RecX is a regulatory protein, best known for restraining the recombinase RecA, and the target here is a RecX sequence from Gammaproteobacteria that may be only one domain of the protein. The site poses a mixed chemical problem. Greasy side chains offer a small area to cover, but acidic and basic residues crowd around it, so a binder must bury nonpolar surface while matching charges of both signs. The binder is a 72-residue minibinder. The structures and the outcomes below were all computed, not measured, so every effect on binding is a prediction.

Target sequence: MKNKDPQQELNDDESQIEERAVGLLSRREHSYVELKRKLIQKGFESDAVLRVLNKLQERGWQSDQRFSEGFVRQRIMQRRGPLKIKSDLMQKGIHSSQMEEAMSVEDVDWKTLAVETLVRKFREPAKGDLKALAKRQRFLASRGFLPDHIRYAIDVTESDDWDWEHAIF

Starting design: MDRKRLLEIAERVELVGKEDKEELLRAVKNANSAKELKERLIEMRANATNPRVARFYSLFLYLIIRYFRRRR

Folding the sequences together gives this model.
Amino acid sequence: MKNKDPQQELNDDESQIEERAVGLLSRREHSYVELKRKLIQKGFESDAVLRVLNKLQERGWQSDQRFSEGFVRQRIMQRRGPLKIKSDLMQKGIHSSQMEEAMSVEDVDWKTLAVETLVRKFREPAKGDLKALAKRQRFLASRGFLPDHIRYAIDVTESDDWDWEHAIF
Amino acid sequence: MDRKRLLEIAERVELVGKEDKEELLRAVKNANSAKELKERLIEMRANATNPRVARFYSLFLYLIIRYFRRRR
């Protein structure tokens, strides 16, 4: 049976595909996979989309590396931990080696970021309350921080030397 | 030249910062022809020190060149 399903009559005009793709890229960086998905959702034929995207990648107008670096920066400003950022990049089709490269460029102090994230959410120490400590741990884990980041942030903010009243985050 | 359409395209740009976006909008508003706008954008690209801004001008030039060819 040939592929004569009417729903398979997709737009394969590479000039239109390219114009649409360049329009998206002029607004912001996109990963290859994200751009492909958007174009296919617009009804463009998949093989034609791939040919156009490979051309734009060769031209340097689409770059997974640039996308990844910008994405990591944005998520750090939103106080996301490394596990969440890596998971989100994976969903955007970024491979593990490129993901690690983008993360390393930012040279992030994850422990300090975890402290800032904790203090911004909680305005007082847990004071030994096990339920309050567990709540802090679950929150930081949900933001994608590693266990050693979480332990550090709790240890610092629960110490007698930490000044909750003058923390500015 | 359909200045309103070009301004709409330029207004949706998020790739560059506010100052670069404002300069782009001025270039679109002030150009008297498609040729003049193209030449101005090429100059702005050549003068851009930020590679992201230079790449943006290349993307924008591509879009306006394609736009004008369809209207011949």

On the target, Val22, Leu25 and Trp61 form the greasy part. Glu18, Glu19 and Glu29 supply negative charge, while Arg20, Arg27, Arg28, Lys55, Arg59 and Arg66 supply positive charge. The starting binder met this surface mainly with its fourth helix, residues 55 to 70, and with a loop at residues 14 and 15. Each round tested swaps on the best design so far.

### Round 1: Glu14 and Tyr62

Glu14 to Val, in the loop, was paired with Tyr62 to Trp, on helix 4. The pair was expected to reduce affinity greatly, and the starting design stood. Glu14 had shared a backbone-to-backbone hydrogen bond with target Arg27. Tyr62 had hydrogen-bonded to Glu18 and packed on Glu18, Glu19, Val22 and Trp61. No reliable pose emerged for the variant. The larger Trp may have fitted poorly, though the loop swap could equally be at fault.

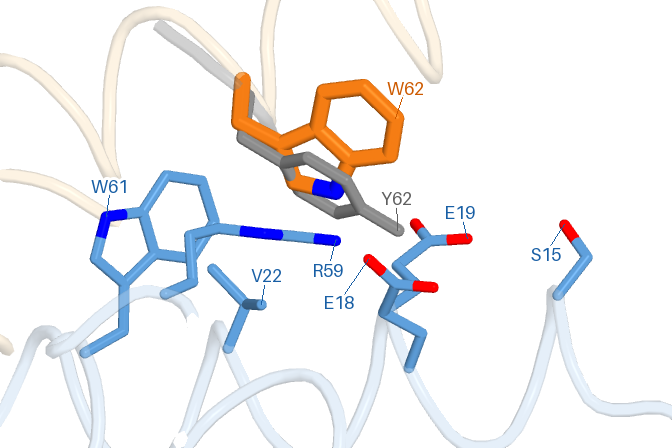
Tyr62 to Trp, with the old side chain in gray, the new one in orange and target residues, including Glu18, Val22 and Trp61, in blue. The close-ups each come from a single predicted structure, whose polar contacts are dashed; the text goes by what most predictions agree on, which may be fewer bonds.

### Round 2: Glu14 and Arg55

The swaps were Glu14 to Ile and Arg55 to Lys, the latter at the start of helix 4. The modelled interface deteriorated badly, so neither was kept. Arg55 had formed a salt bridge with target Glu29 and packed on Trp61 and Arg66, despite the like charge of Arg66. Lys carries the same positive charge, so charge alone does not explain the loss, and the model could not place the variant dependably.

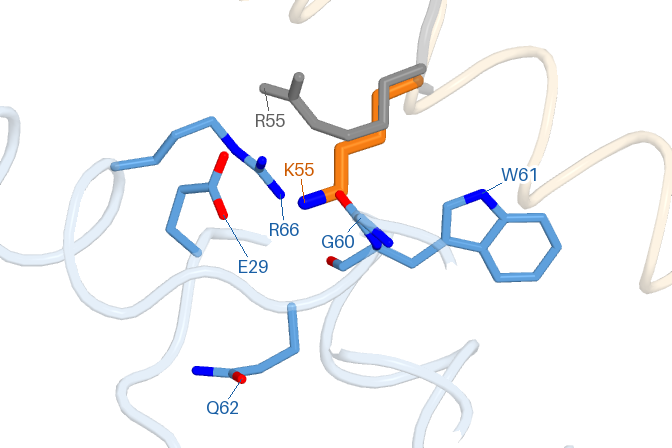
Arg55 to Lys, laid onto the earlier pose, near target residues Glu29, Trp61 and Arg66.

### Round 3: Val13 and Tyr62

Val13 to Glu, in the loop, was joined by Tyr62 to Ile. Affinity was expected to fall sharply, and the best design so far was unchanged. Val13 had made only slight contact with target Ser26 and Arg27, whereas Tyr62 had both packed and hydrogen-bonded. Ile has no polar group to offer Glu18, which may have contributed, but without a trustworthy pose the two swaps cannot be separated.

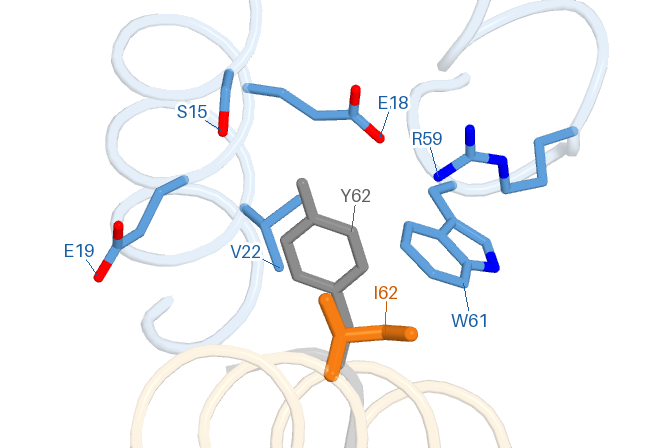
Tyr62 to Ile, laid onto the earlier pose, near target residues Glu18, Glu19, Val22 and Trp61.

### Round 4: Leu59 and Arg70

Here Leu59 to Gln and Arg70 to Leu, both on helix 4, were tried together. The result was a severe deterioration of the modelled interface, and both were dropped. Leu59 had packed on target Val22, Leu25, Ser26 and Trp61, while Arg70 had formed a salt bridge with Glu19. The pair put a polar group in a greasy contact and removed a charge facing an acid. Either change could plausibly have hurt, and no clear pose was left to decide between them.

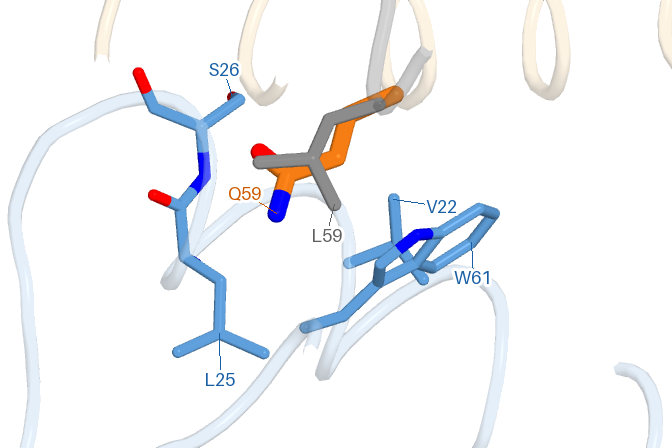
Leu59 to Gln, laid onto the earlier pose, near target residues Val22, Leu25, Ser26 and Trp61.

### Round 5: Arg66 and Arg70

Arg66 to Glu and Arg70 to Ala altered two basic residues near the end of helix 4. Together they were expected to reduce affinity greatly, so the starting design remained the best. Arg66 had hydrogen-bonded to target Ser15, and Arg70 had paired with Glu19. The variant had no dependable pose. A likely reason is charge: the swaps removed two positive groups and added a negative one close to Glu18 and Glu19.

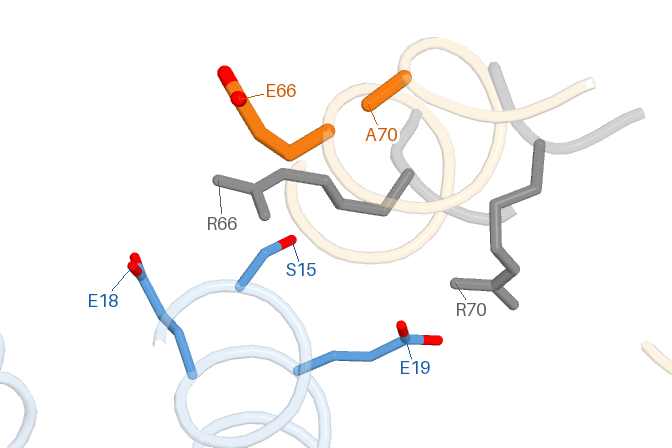
Arg66 to Glu and Arg70 to Ala, laid onto the earlier pose, near target residues Ser15, Glu18 and Glu19.

### Round 6: Glu14 and Tyr62

Glu14 to Asp came with Tyr62 to His. The modelled interface was much worse, and neither swap was carried forward. Asp keeps the negative charge of Glu, and His can still hydrogen-bond, so the old contacts do not show why this fairly mild pair lost its well-defined pose.

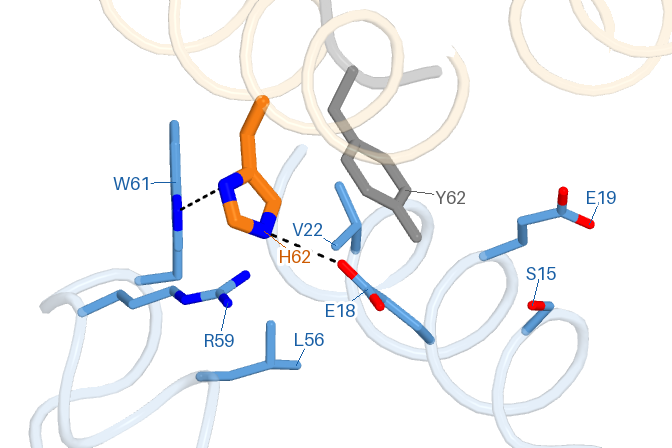
Tyr62 to His, near target residues Glu18, Glu19, Val22, Arg59 and Trp61.

### Round 7: Glu14 and Tyr62

This time Glu14 to Gly accompanied Tyr62 to His. Affinity was again expected to drop heavily, and the best design so far did not change. Residue 14 had met Arg27 through its backbone. Gly, with no side chain, may have made that loop too flexible, but His62 was present as well and the pose was unreliable.

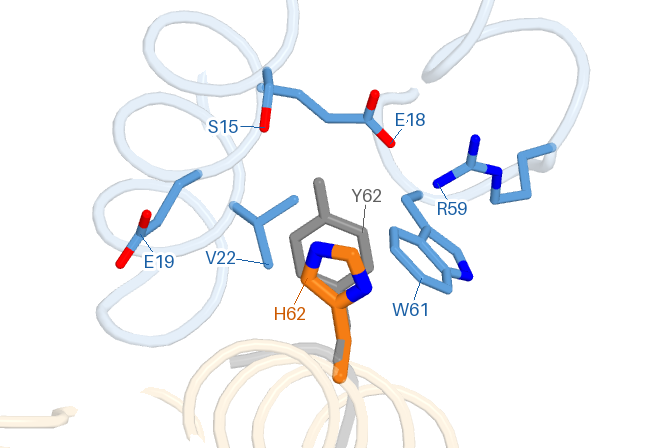
Tyr62 to His, laid onto the earlier pose, near target residues Glu18, Val22, Arg59 and Trp61.

### Round 8: Leu59 and Arg66

Leu59 to Ile and Arg66 to Gln were swapped in together on helix 4. A large loss of affinity was expected, and both were discarded. Ile is as greasy as Leu and the same size, though differently branched. Gln can still hydrogen-bond but lacks the positive charge of Arg, which may matter beside the target's acids. The model gave no firm pose from which to apportion the loss.

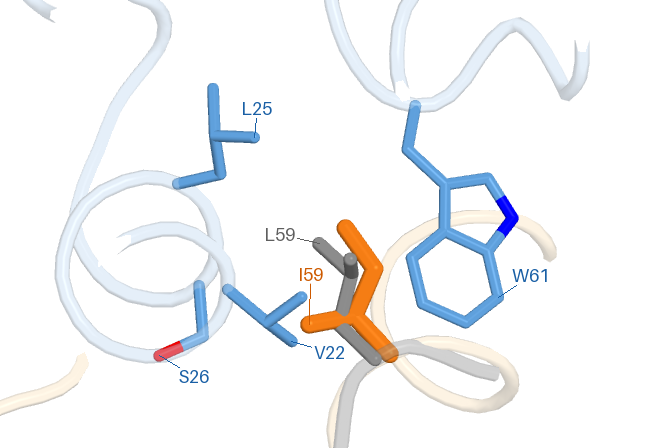
Leu59 to Ile, near target residues Val22, Leu25, Ser26 and Trp61.

### Round 9: Ile9 and Glu19

Ile9 to Met, on helix 1, was combined with Glu19 to Lys, on helix 2 of the binder. The modelled interface improved, so Met9 and Lys19 were carried forward. Neither position held a steady contact with the target before or after, and the contacts therefore do not explain the gain.

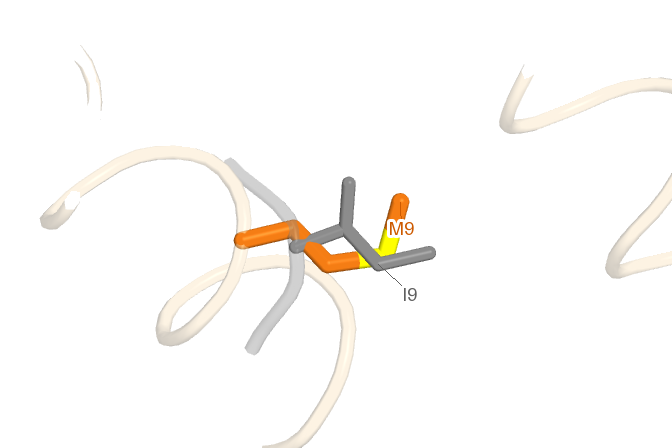
Ile9 to Met, with no target residue close enough to be drawn.

### Round 10: Leu59 and Leu63

Leu59 to Ser and Leu63 to Gln replaced two greasy residues on helix 4. This pair was expected to reduce affinity greatly, and the round 9 design stood. Leu59 had covered target Val22, Leu25, Ser26 and Trp61, and Leu63 had packed on Val22 and Gly23. Losing nonpolar surface at both places probably weakened the greasy contact, and no settled pose remained.

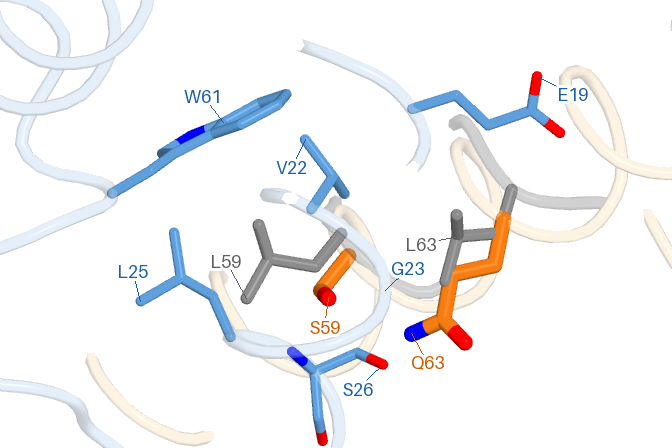
Leu59 to Ser and Leu63 to Gln, laid onto the earlier pose, near target residues Val22, Gly23, Leu25 and Trp61.

### Round 11: Arg5 and Leu59

Arg5 to Glu, on helix 1, was tried with Leu59 to Met. The modelled interface deteriorated severely, and neither swap was retained. Arg5 had no steady contact with the target at this stage, while Leu59 sat on the greasy patch. Met is also nonpolar, so the reversed charge at position 5 is the more suspect change, though the pair does not prove it.

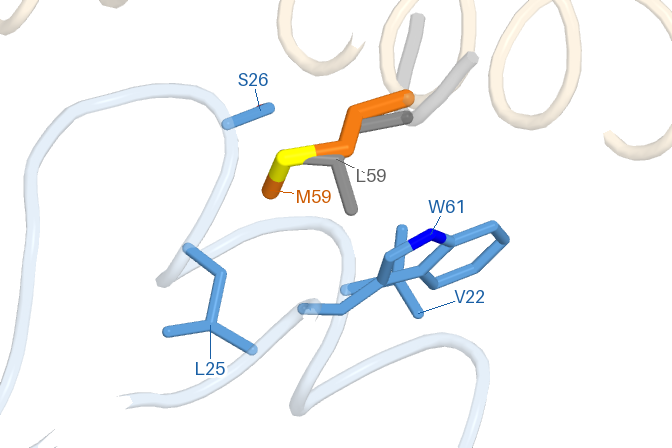
Leu59 to Met, laid onto the earlier pose, near target residues Val22, Leu25, Ser26 and Trp61.

### Round 12: Ser58 and Leu59

Ser58 to Gln and Leu59 to Met changed neighbors on helix 4. They were expected to enhance affinity, and both were carried forward. Ser58 had only packed on target Trp61; Gln58 packed there and also hydrogen-bonded to it. Met59 kept all of Leu59's contacts, and Phe56 gained packing on Ser26. The longer Gln may have helped by reaching more of Trp61, but the two swaps were not tested apart.

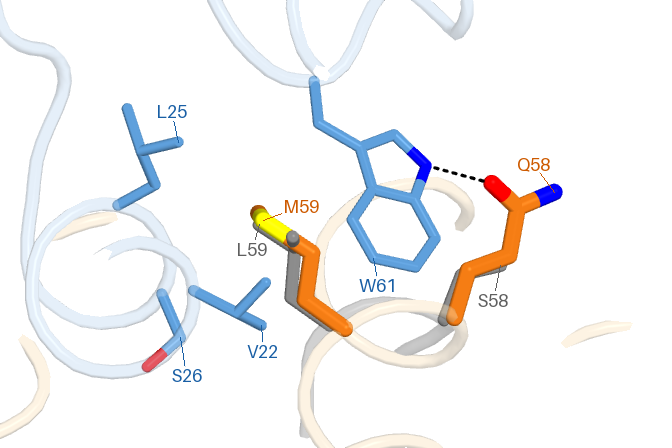
Ser58 to Gln and Leu59 to Met, near target residues Val22, Leu25, Ser26 and Trp61.

### Round 13: Glu14 and Tyr62

Glu14 to Thr was paired with Tyr62 to His. Affinity was expected to fall greatly, leaving the round 12 design in place. Glu14 still held Arg27 through its backbone, and Tyr62 still hydrogen-bonded to Glu18 while packing on Glu18, Val22 and Trp61. The variant's pose was too uncertain to show which contact failed first.

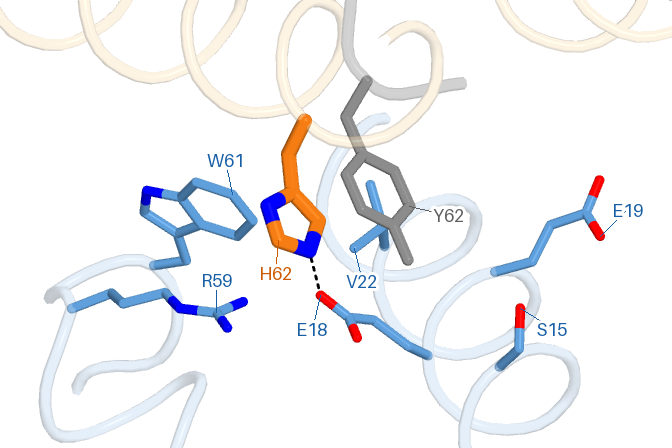
Tyr62 to His, near target residues Ser15, Glu18, Val22 and Trp61.

### Round 14: Leu15 and Met59

Leu15 to Ala, in the loop, joined Met59 to Ser. The modelled interface became far worse, and both were rejected. Leu15 had packed on target Ser26, Arg28 and Glu29, with a backbone-to-backbone hydrogen bond to Arg27; Met59 had covered Val22, Leu25, Ser26 and Trp61. Both replacements are smaller, and the lost packing surface is a plausible cause of the missing stable pose.

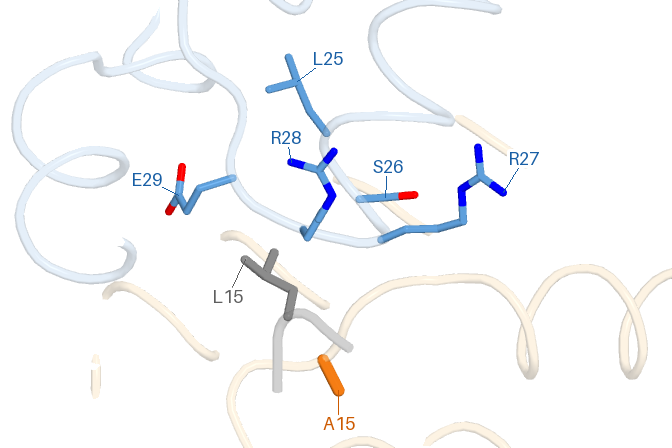
Leu15 to Ala, laid onto the earlier pose, near target residues Ser26, Arg27, Arg28 and Glu29.

### Round 15: Tyr62 and Arg66

Tyr62 to His was combined with Arg66 to Lys. A large reduction in affinity was expected, so the best design so far stayed the same. This variant could be placed. His62 kept the hydrogen bond to Glu18 but no longer packed on Val22. Lys66 kept its hydrogen bond to Ser15, moved its salt bridge from Glu19 to Glu18, and lost packing on Ser15 and Glu19. The smaller packing surface may account for part of the loss.

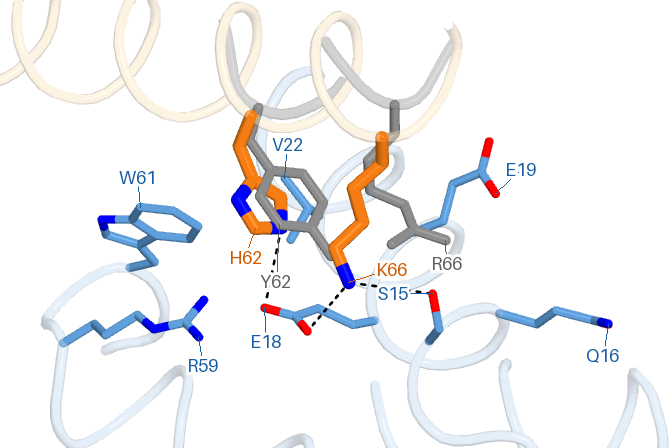
Tyr62 to His and Arg66 to Lys, near target residues Ser15, Glu18, Glu19 and Val22.

### Round 16: Glu14 and Phe56

Glu14 to Thr was now tried with Phe56 to Leu, on helix 4. The modelled interface improved, and Thr14 and Leu56 were carried forward. Thr14 formed a backbone-to-backbone hydrogen bond with Ser26, while its side chain hydrogen-bonded to the backbone of Arg27 and packed on that residue. Leu56 kept Phe56's packing on Ser26. Elsewhere, Met1 and Arg5 packed on Glu19, and Arg5 formed a salt bridge with it. Some packing was lost: Leu15 on Glu29, Met59 on Ser26 and Tyr62 on Val22. The added polar and charged contacts may have outweighed this, but the credit cannot be divided.

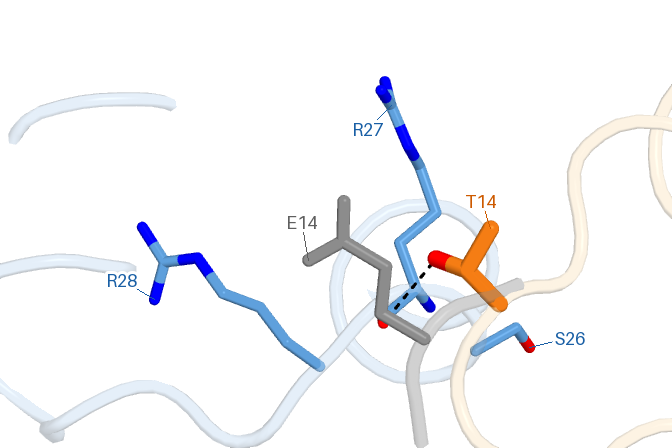
Glu14 to Thr, near target residues Ser26, Arg27 and Arg28.

### Round 17: Tyr62 and Ile64

Tyr62 to His was tested with Ile64 to Val, also on helix 4. Predicted affinity was essentially unchanged, and the round 16 design was kept. His62 preserved the hydrogen bonds to Glu18 and Arg59 but packed only on Trp61, where Tyr62 had also packed on Glu18 and Arg59. Position 64 had no steady target contact either way. The retained hydrogen bonds may explain why little changed.

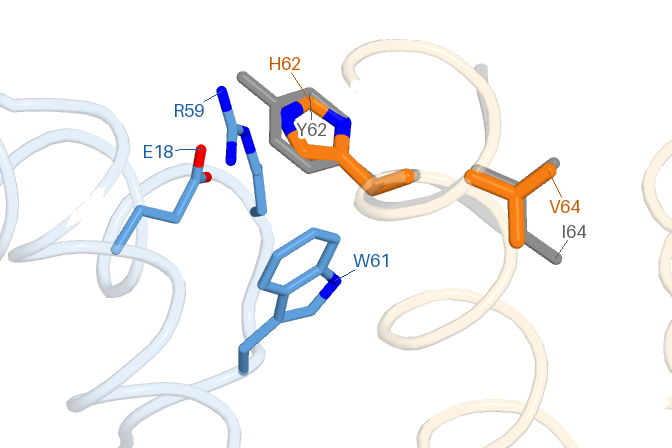
Tyr62 to His and Ile64 to Val, near target residues Glu18, Arg59 and Trp61.

### Round 18: Val13 and Tyr62

Val13 to Ala accompanied Tyr62 to His. The modelled interface neither improved nor deteriorated noticeably, and the swaps were not adopted. Residue 13 made only a glancing contact with Ser26 in both forms. His62 again kept its hydrogen bonds to Glu18 and Arg59, along with packing on Arg59 and Trp61, which fits the small effect.

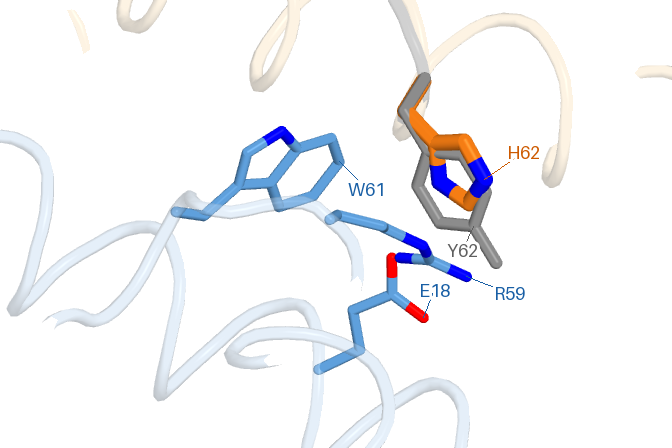
Tyr62 to His, near target residues Glu18, Arg59 and Trp61.

### The final design

The best design overall was the one from round 16. It carried Met9, Thr14, Lys19, Leu56, Gln58 and Met59, and its affinity was expected to be far higher than that of the starting design.

Final design: MDRKRLLEMAERVTLVGKKDKEELLRAVKNANSAKELKERLIEMRANATNPRVARLYQMFLYLIIRYFRRRR

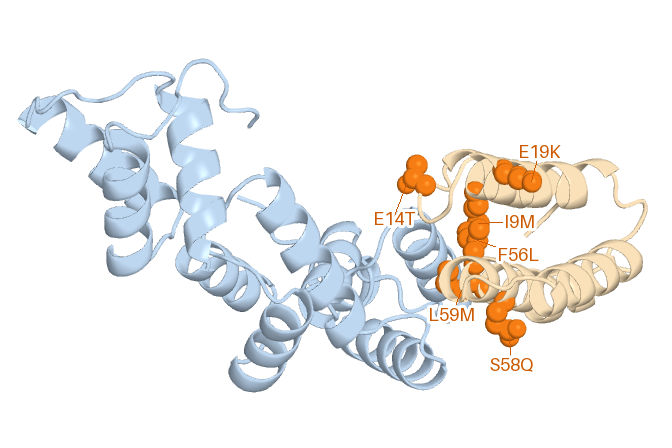
The whole final complex, with the target in pale blue, the binder in pale orange and the side chains that differ from the start as orange spheres.

### What this site wants from a binder

The predictions favor a greasy center on helix 4. Position 59 needs a nonpolar side chain over Val22, Leu25 and Trp61: Met appeared in the improved designs, while Gln and Ser appeared only in failed pairs. Leu63 and Leu15 are probably best left nonpolar, and Gln58 suits Trp61, although its hydrogen bond was absent from the final model.

Around that center, charge should be matched. Arg5 and Arg66 face the target's acids, and reversing either charge coincided with a large loss. Arg55 pairs with Glu29, and even Lys there came with a poor result. Arg70 is less certain, since it was changed only in pairs and had no listed contact in the final design.

In the loop, Thr14 is favored alongside Leu56, though Thr14 failed earlier beside His62. Position 62 favors a side chain that can both pack and hydrogen-bond: Tyr served throughout, and His was tolerated in the last background but not in earlier pairs. What the predictions advise against is polar groups in the greasy center, negative charge near Glu18 and Glu19, and firm conclusions about any swap never tested alone.